Mutations in a helical minibinder against an actinomycete tail assembly chaperone

The target was a tail assembly chaperone from Actinomycetes, possibly a single domain of the full protein. Its binding site comprised a largely acidic helix, an adjoining strand and loop, a short helical stretch with aromatic and basic side chains, and a further helix leading into an acidic tail.

Target sequence: MTHPTHNQPYGNQPYGSAGTEEAAPPAAAPAEAAPPAAAARPALLTAGQIMATDDRAYEDVPVPEWGGTVRVRSLTGTERDRFEQSLVGKNNQLRNENFRAKLAQLTLVDELGQLLFSKDQISALGRKSSAALARVVEVASKLSGLSEDDLEELEGE

Starting binder sequence: KKTVDEQLKEIQKKYIRMLKKVKKKVKKMDDDDKDEIKAIMMARALRKVVKQMVKVFLKNDDD

The 63-residue binder met the target with two helices. The first lay along target residues N92 to N96. The second ran from target R80 to V88, past F99 and R100, to V137, E138 and the start of the tail. All structures and binding outcomes described here came from computation, not from experiment. Each trial applied mutations to the incumbent, the best design so far, and was compared with it. Mutated positions always belong to the binder.

Trial 1. With V54->S, F57->L and L58->I, predicted affinity was much lower, and the starting design remained the incumbent. These second-helix positions had formed a nonpolar patch: V54 lay against target F99, L146 and S147, F57 against N96, F99 and R100, and L58 against V137 and E138. The variant could not be placed reliably on the target, so its contacts were unknown. Removing the ring and making a neighbour small and polar plausibly undermined the patch, although the mutations could not be judged separately.

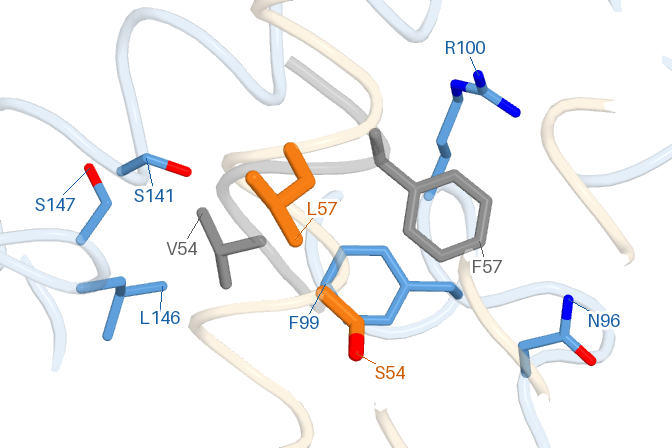
Binder F57->L and V54->S near target F99, R100 and L146, with the variant laid onto the earlier pose (old side chains gray, new ones orange, target residues blue). These views use one predicted model apiece and draw its polar contacts as dashes; a bond that most other predictions lack is treated as absent in the text.

Trial 2. K51->R was predicted to be neutral and was not kept. The lysine, on the second helix, had sat near the similarly charged target R80. Arginine preserved that proximity while reaching target S147 and D149. The added contact brought no evident benefit, perhaps because it lay at the rim of the site.

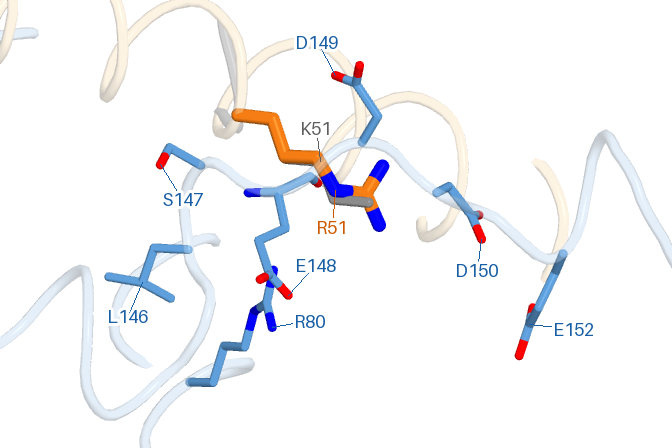
Binder K51->R with target R80, S147 and D149.

Trial 3. L19->I, K51->I and N60->I left the modelled interaction essentially unchanged, and the incumbent stood. Position 19 still touched target N92, and position 60, in the terminal loop, still only grazed target R100. I51 removed the charge near target R80 and rested against S147 and D149. Meanwhile, binder L8 lost contact with target N96, and binder K55 lost its salt bridge to target D149. These shifts either cancelled or mattered little.

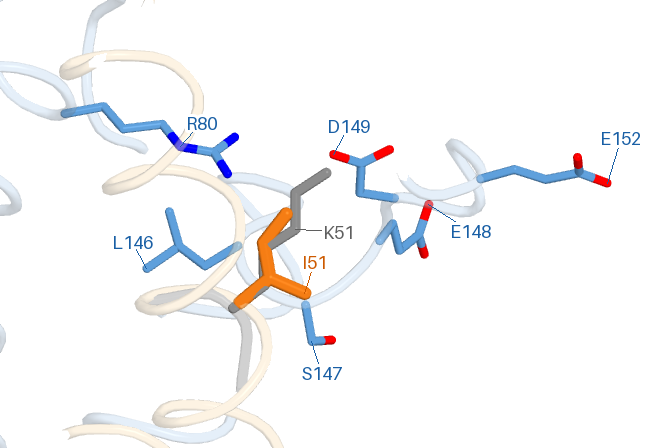
Binder K51->I with target R80, S147 and D149.

Trial 4. The variant carrying I11->L and L46->Q was expected to be a weaker binder and was discarded. L11 made fuller contact with target L94 than the isoleucine had. However, whereas L46 had covered target E84, Q85 and V88, glutamine touched only V88. Further along, binder M53 exchanged target N96 for L87, and binder V54 and K55 both left target S147. A polar amide may have been a poor cover for the surface around V88, though a contribution from L11 could not be excluded.

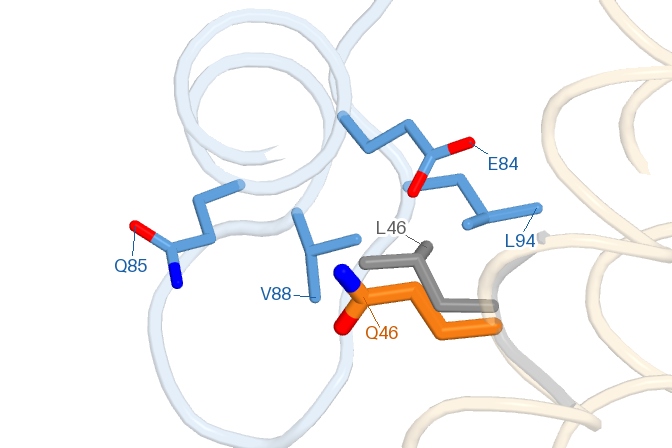
Binder L46->Q with target E84, Q85 and V88.

Trial 5. Q12->K was predicted to be beneficial, and this variant became the incumbent. From the first helix, the glutamine had hydrogen-bonded to the backbone of target N92 and L94 and touched Q93. Lysine instead laid its chain against target L94 and hydrogen-bonded to N96. A long aliphatic stem ending in a hydrogen-bond donor apparently suited these neighbouring nonpolar and polar residues, even at the cost of the backbone bonds.

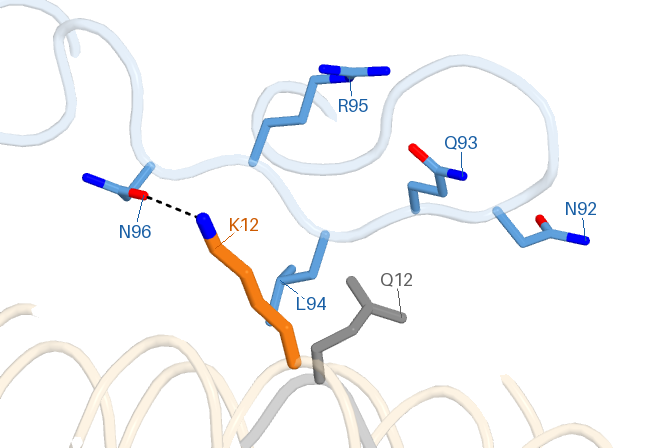
Binder Q12->K with target N92, Q93, L94 and N96.

Trial 6. After F57->H and D61->N, the modelled interaction became much weaker, so neither was retained. Histidine kept contact with target F99 but lost the phenylalanine's contacts with N96 and R100. In the loop, where D61 had only brushed target A134, N61 settled against it and hydrogen-bonded to R100. Binder K48 also reached target L154. Since the loop gained contacts, the smaller, more polar ring at position 57 was the likelier cause of the loss.

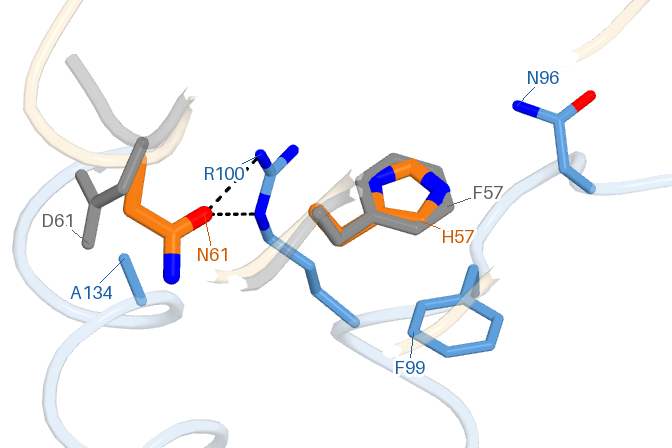
Binder F57->H and D61->N with target N96, F99, R100 and A134.

Trial 7. K51->Q with F57->V gave a much lower predicted affinity, and the incumbent was kept. Q51 removed the charge near target R80 and made only marginal contact with R80, L146 and D149. V57 still met target F99 and R100 but no longer N96. Binder V50 lost target L87, and binder V54 lost F99. Binder K12 traded its bond to target N96 for a salt bridge with E97, while binder L8 reached F99. Position 51 had tolerated other residues, which pointed to the short valine leaving the space beside target F99 underfilled.

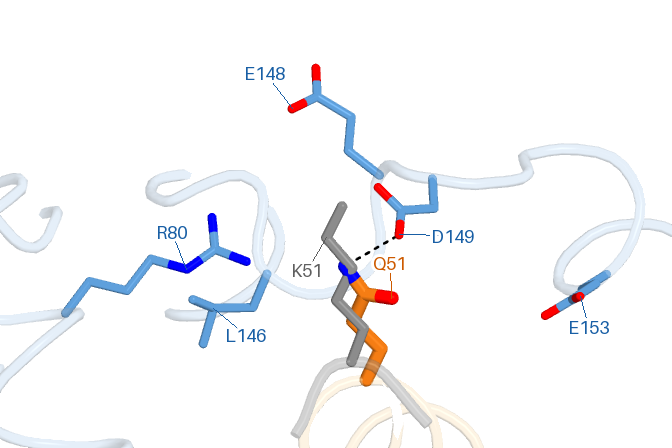
Binder K51->Q with target R80, L146 and D149.

Trial 8. K12->N was predicted to be deleterious, and the lysine was retained. Asparagine hydrogen-bonded to target Q93 and the backbone of L94, but gave up the lysine's side-chain contact with L94 and its bond to N96. Both amides tried here thus bonded to the target backbone, and both fared worse than lysine. Reach and nonpolar contact seemed to matter more than hydrogen bonding alone.

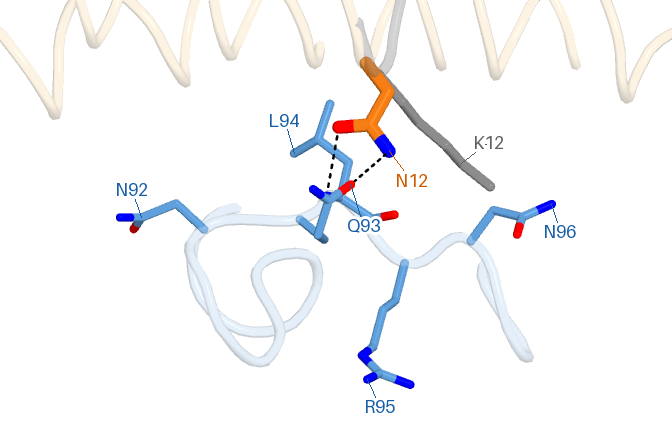
Binder K12->N with target Q93, L94 and N96.

Trial 9. I16->V and K55->E produced a design expected to be a much weaker binder, which was set aside. Shortening I16 removed its faint contact with target N92. K55 had rested against target S147, whereas E55 placed a negative charge near target E153. Binder K51 gained a salt bridge to target D149, which did not compensate. Repulsion from the acidic tail was the most plausible explanation, although the charge reversal was not tested alone.

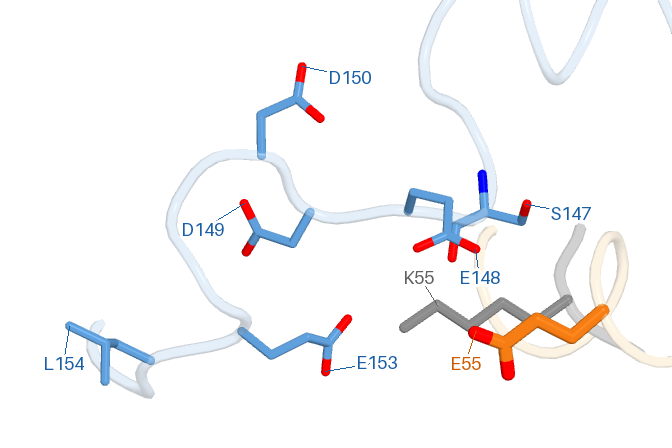
Binder K55->E with target S147, D149 and E153.

Trial 10. The combination V50->K, M53->S and F57->Q was predicted to be strongly deleterious and was not adopted. V50 had contacted target E84 and L87, M53 had contacted N96 and F99, and F57 had spanned N96, F99 and R100. No dependable binding geometry emerged for the variant. Putting charged or polar groups at all these positions probably stripped the second helix of the nonpolar face it presented to target L87 and F99.

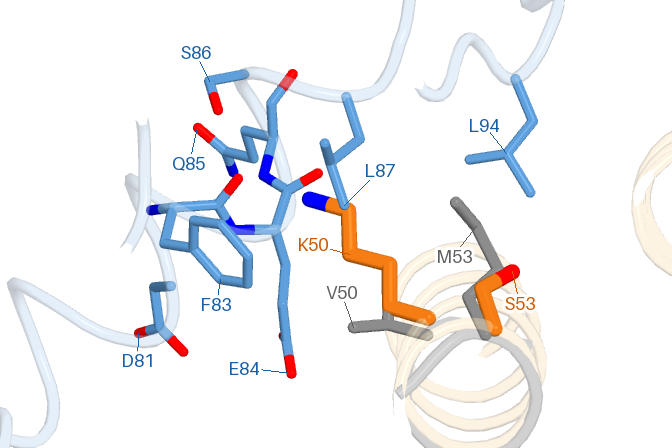
Binder V50->K and M53->S near target E84, L87 and L94, with the variant superimposed on the earlier pose.

Trial 11. Predicted affinity was higher with I16->Q, V50->T and F57->Y, and all were carried into a new incumbent. Where I16 had only skimmed target N92, Q16 hydrogen-bonded to its backbone. Threonine, similar to valine in shape, preserved the contacts with target E84 and L87. Y57 kept a six-membered ring against target F99 and R100 and added a hydrogen bond to N96. Gaining polar bonds without sacrificing packing probably explained the improvement, but no single mutation could be credited.

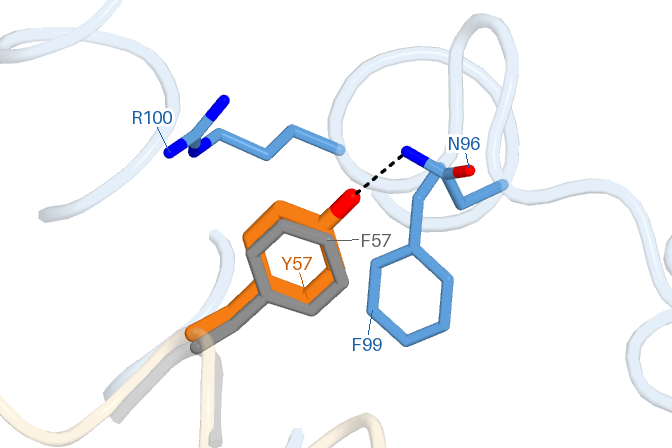
Binder F57->Y with target N96, F99 and R100.

Trial 12. The modelled interaction became stronger with D61->P and D63->E, and this variant took over as incumbent. Neither loop aspartate had held a persistent target contact in the preceding design. P61 lay lightly against target R100, S130, A131 and A134, and E63 formed a backbone hydrogen bond with R100. Binder N60 also gained a backbone hydrogen bond with R100, and binder T50 reached target F83. Proline restricts backbone motion and may have helped position the loop, although its effect was not separated from that of E63.

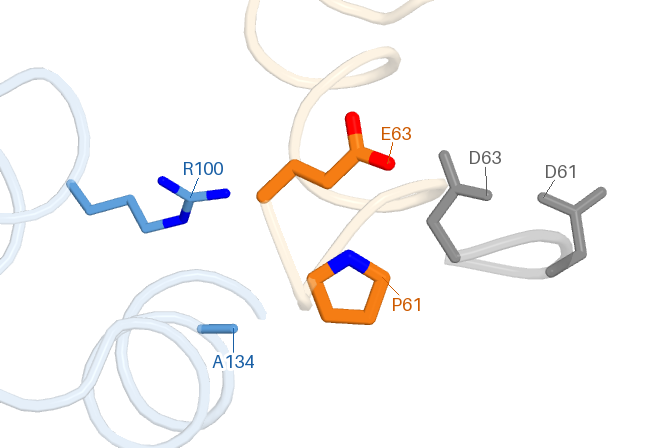
Binder D61->P and D63->E with target R100 and A134, with the old binder laid onto the new pose.

Trial 13. K48->I made no appreciable difference to predicted affinity and was not carried forward. The lysine, on the second helix, had only glanced off target E152, and isoleucine instead touched E153. Neither the lost charge nor the new contact appeared important, consistent with a peripheral position beside the tail.

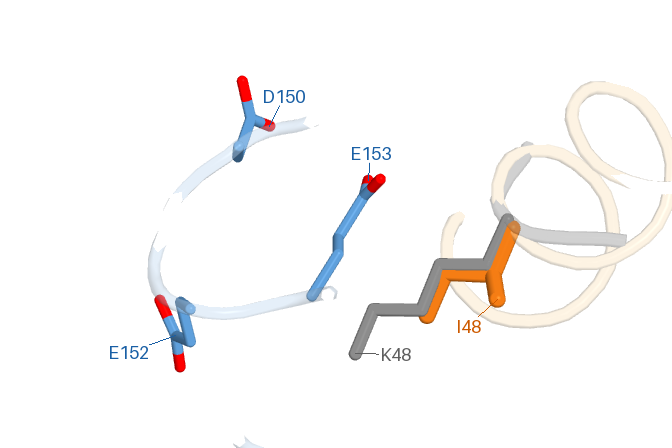
Binder K48->I with target D150, E152 and E153.

Trial 14. With Y57->K and N60->L, the design was expected to be a much weaker binder, and the incumbent was unchanged. K57 still touched target F99, but lost the bond to N96 and brought a positive charge close to R100. L60 lost the backbone hydrogen bond with target R100. Binder L8 also left target N96, and binder T50 left F83 and L87. Replacing the ring with a repelling charge was a likely cause, possibly compounded by the loss in the loop.

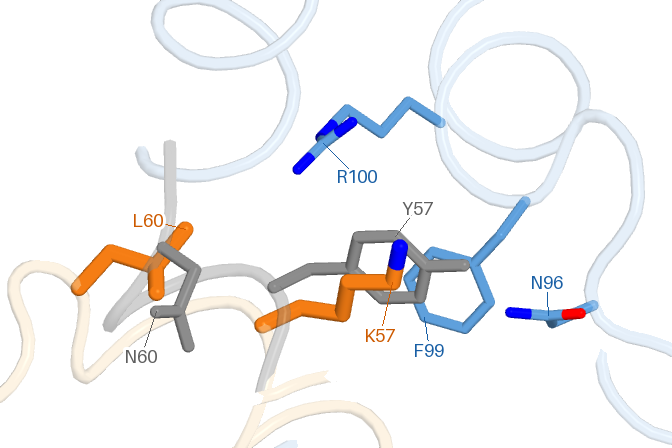
Binder Y57->K and N60->L with target N96, F99 and R100.

Trial 15. K48->I together with V54->T was predicted to be neutral, and neither was kept. I48 made only a slight contact with target L154, in place of the lysine's with E152. T54 retained target L146 and S147 but lost F99, and binder T50 lost target F83. Because K48->I alone had been neutral, position 54 appeared to tolerate a hydroxyl when the branched shape was preserved.

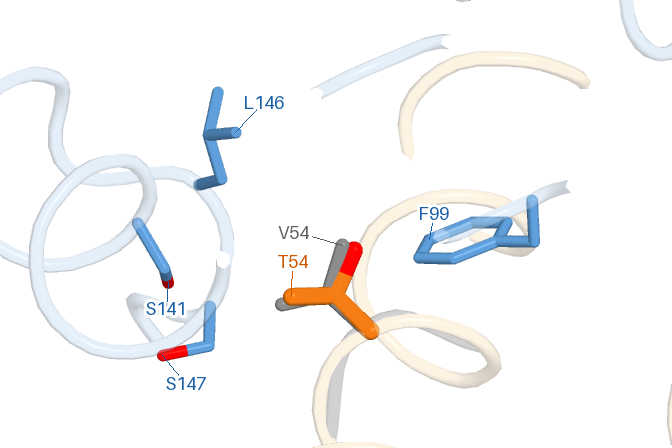
Binder V54->T with target F99, L146 and S147.

Trial 16. Predicted affinity stayed about level with L8->M and K48->I, leaving the incumbent in place. On the first helix, methionine touched target N96 as leucine had, while I48 had no lasting target contact. Either nonpolar side chain seemed adequate at position 8.

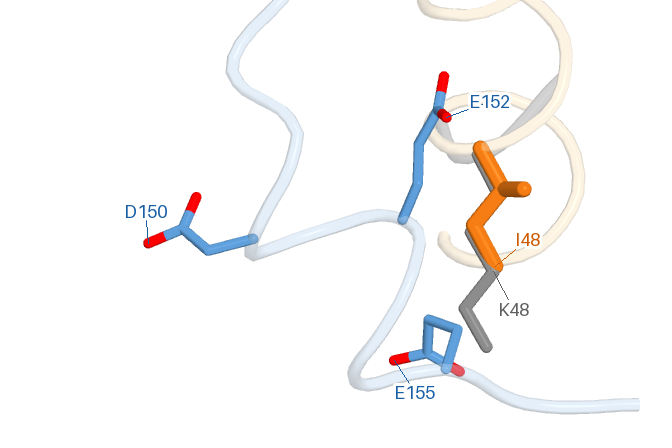
Binder K48->I with target D150, E152 and E155.

Trial 17. Q52->V neither strengthened nor weakened the modelled interaction appreciably and was not retained. Neither residue at this second-helix position engaged the target consistently, which fitted the result. Binder T50 again lost target F83, suggesting that this contact was dispensable.

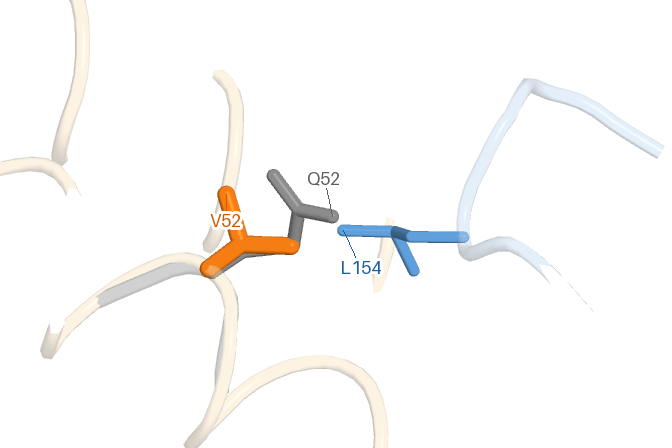
Binder Q52->V with target L154.

Trial 18. K12->V, K14->I and R47->K gave a much lower predicted affinity, and the variant was discarded. V12 still touched target L94 but could not hydrogen-bond to N96. K47 kept the arginine's salt bridges to target D81 and E84 and stayed near the positive charge of R80, but no longer lay against that residue. I14 met target L154, whereas K14 had grazed E155. Binder M18 also reached target L154, and binder K55 reached D149. The loss at position 12 agreed with the earlier preference for lysine there, but the other mutations could have contributed.

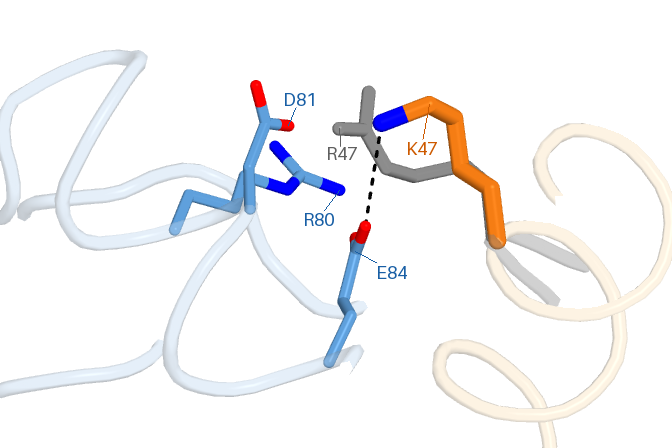
Binder R47->K with target R80, D81 and E84.

Trial 19. K14->M and K48->V were predicted to be neutral, so the incumbent was retained. The lysines had made only fleeting contact with target E155 and E152, respectively, and their replacements made no sustained contact. These charges seemed to add little, despite the acidic tail nearby.

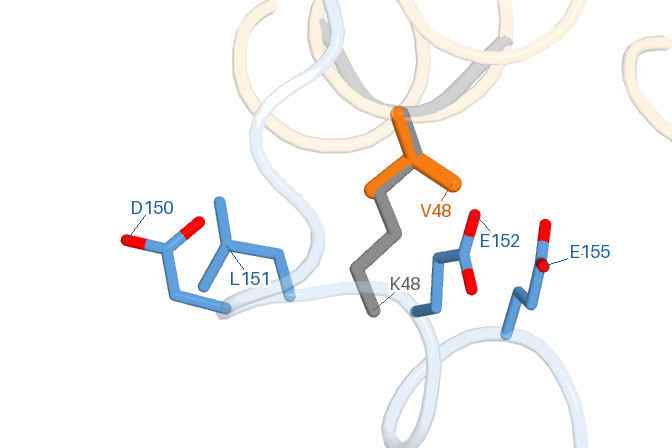
Binder K48->V with target D150, E152 and E155.

The best design overall was that of trial 12, which carried Q12->K, I16->Q, V50->T, F57->Y, D61->P and D63->E. Its predicted affinity was much higher than that of the starting design, and its interface was modelled with confidence.

Final binder sequence: KKTVDEQLKEIKKKYQRMLKKVKKKVKKMDDDDKDEIKAIMMARALRKVTKQMVKVYLKNPDE

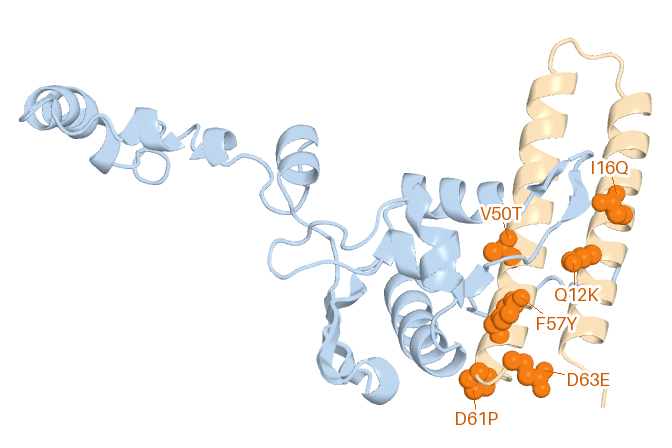
The whole final complex, with the target pale blue, the binder pale orange and side chains that differ from the start shown as orange spheres.

Taken together, the predictions favored a mostly nonpolar second-helix face bordered by hydrogen bonds and salt bridges. Binder position 57 was best served by tyrosine or phenylalanine against target F99 and R100, with tyrosine also bonding to N96. Every variant with another residue there was predicted to bind much more weakly, although each carried additional mutations. Around it, the favored designs had leucine at 46 and 58, methionine at 53, and valine or threonine at 50 and 54. On the first helix, the predictions favored lysine at 12, reaching target L94 and N96. Glutamine at 16, bonding to the backbone of target N92, and a terminal loop with P61 and E63 beside target R100 each belonged to a favorable combination.

The favored designs also kept binder R47 by target D81 and E84, and binder K55 facing the acidic tail. Binder positions 14, 48, 51 and 52 tolerated substitution without predicted gain. The predictions argued against short side chains at 12 and, less directly, against glutamine at 46, an acid at 55, a positive charge at 57, or making several residues of the nonpolar face polar at once.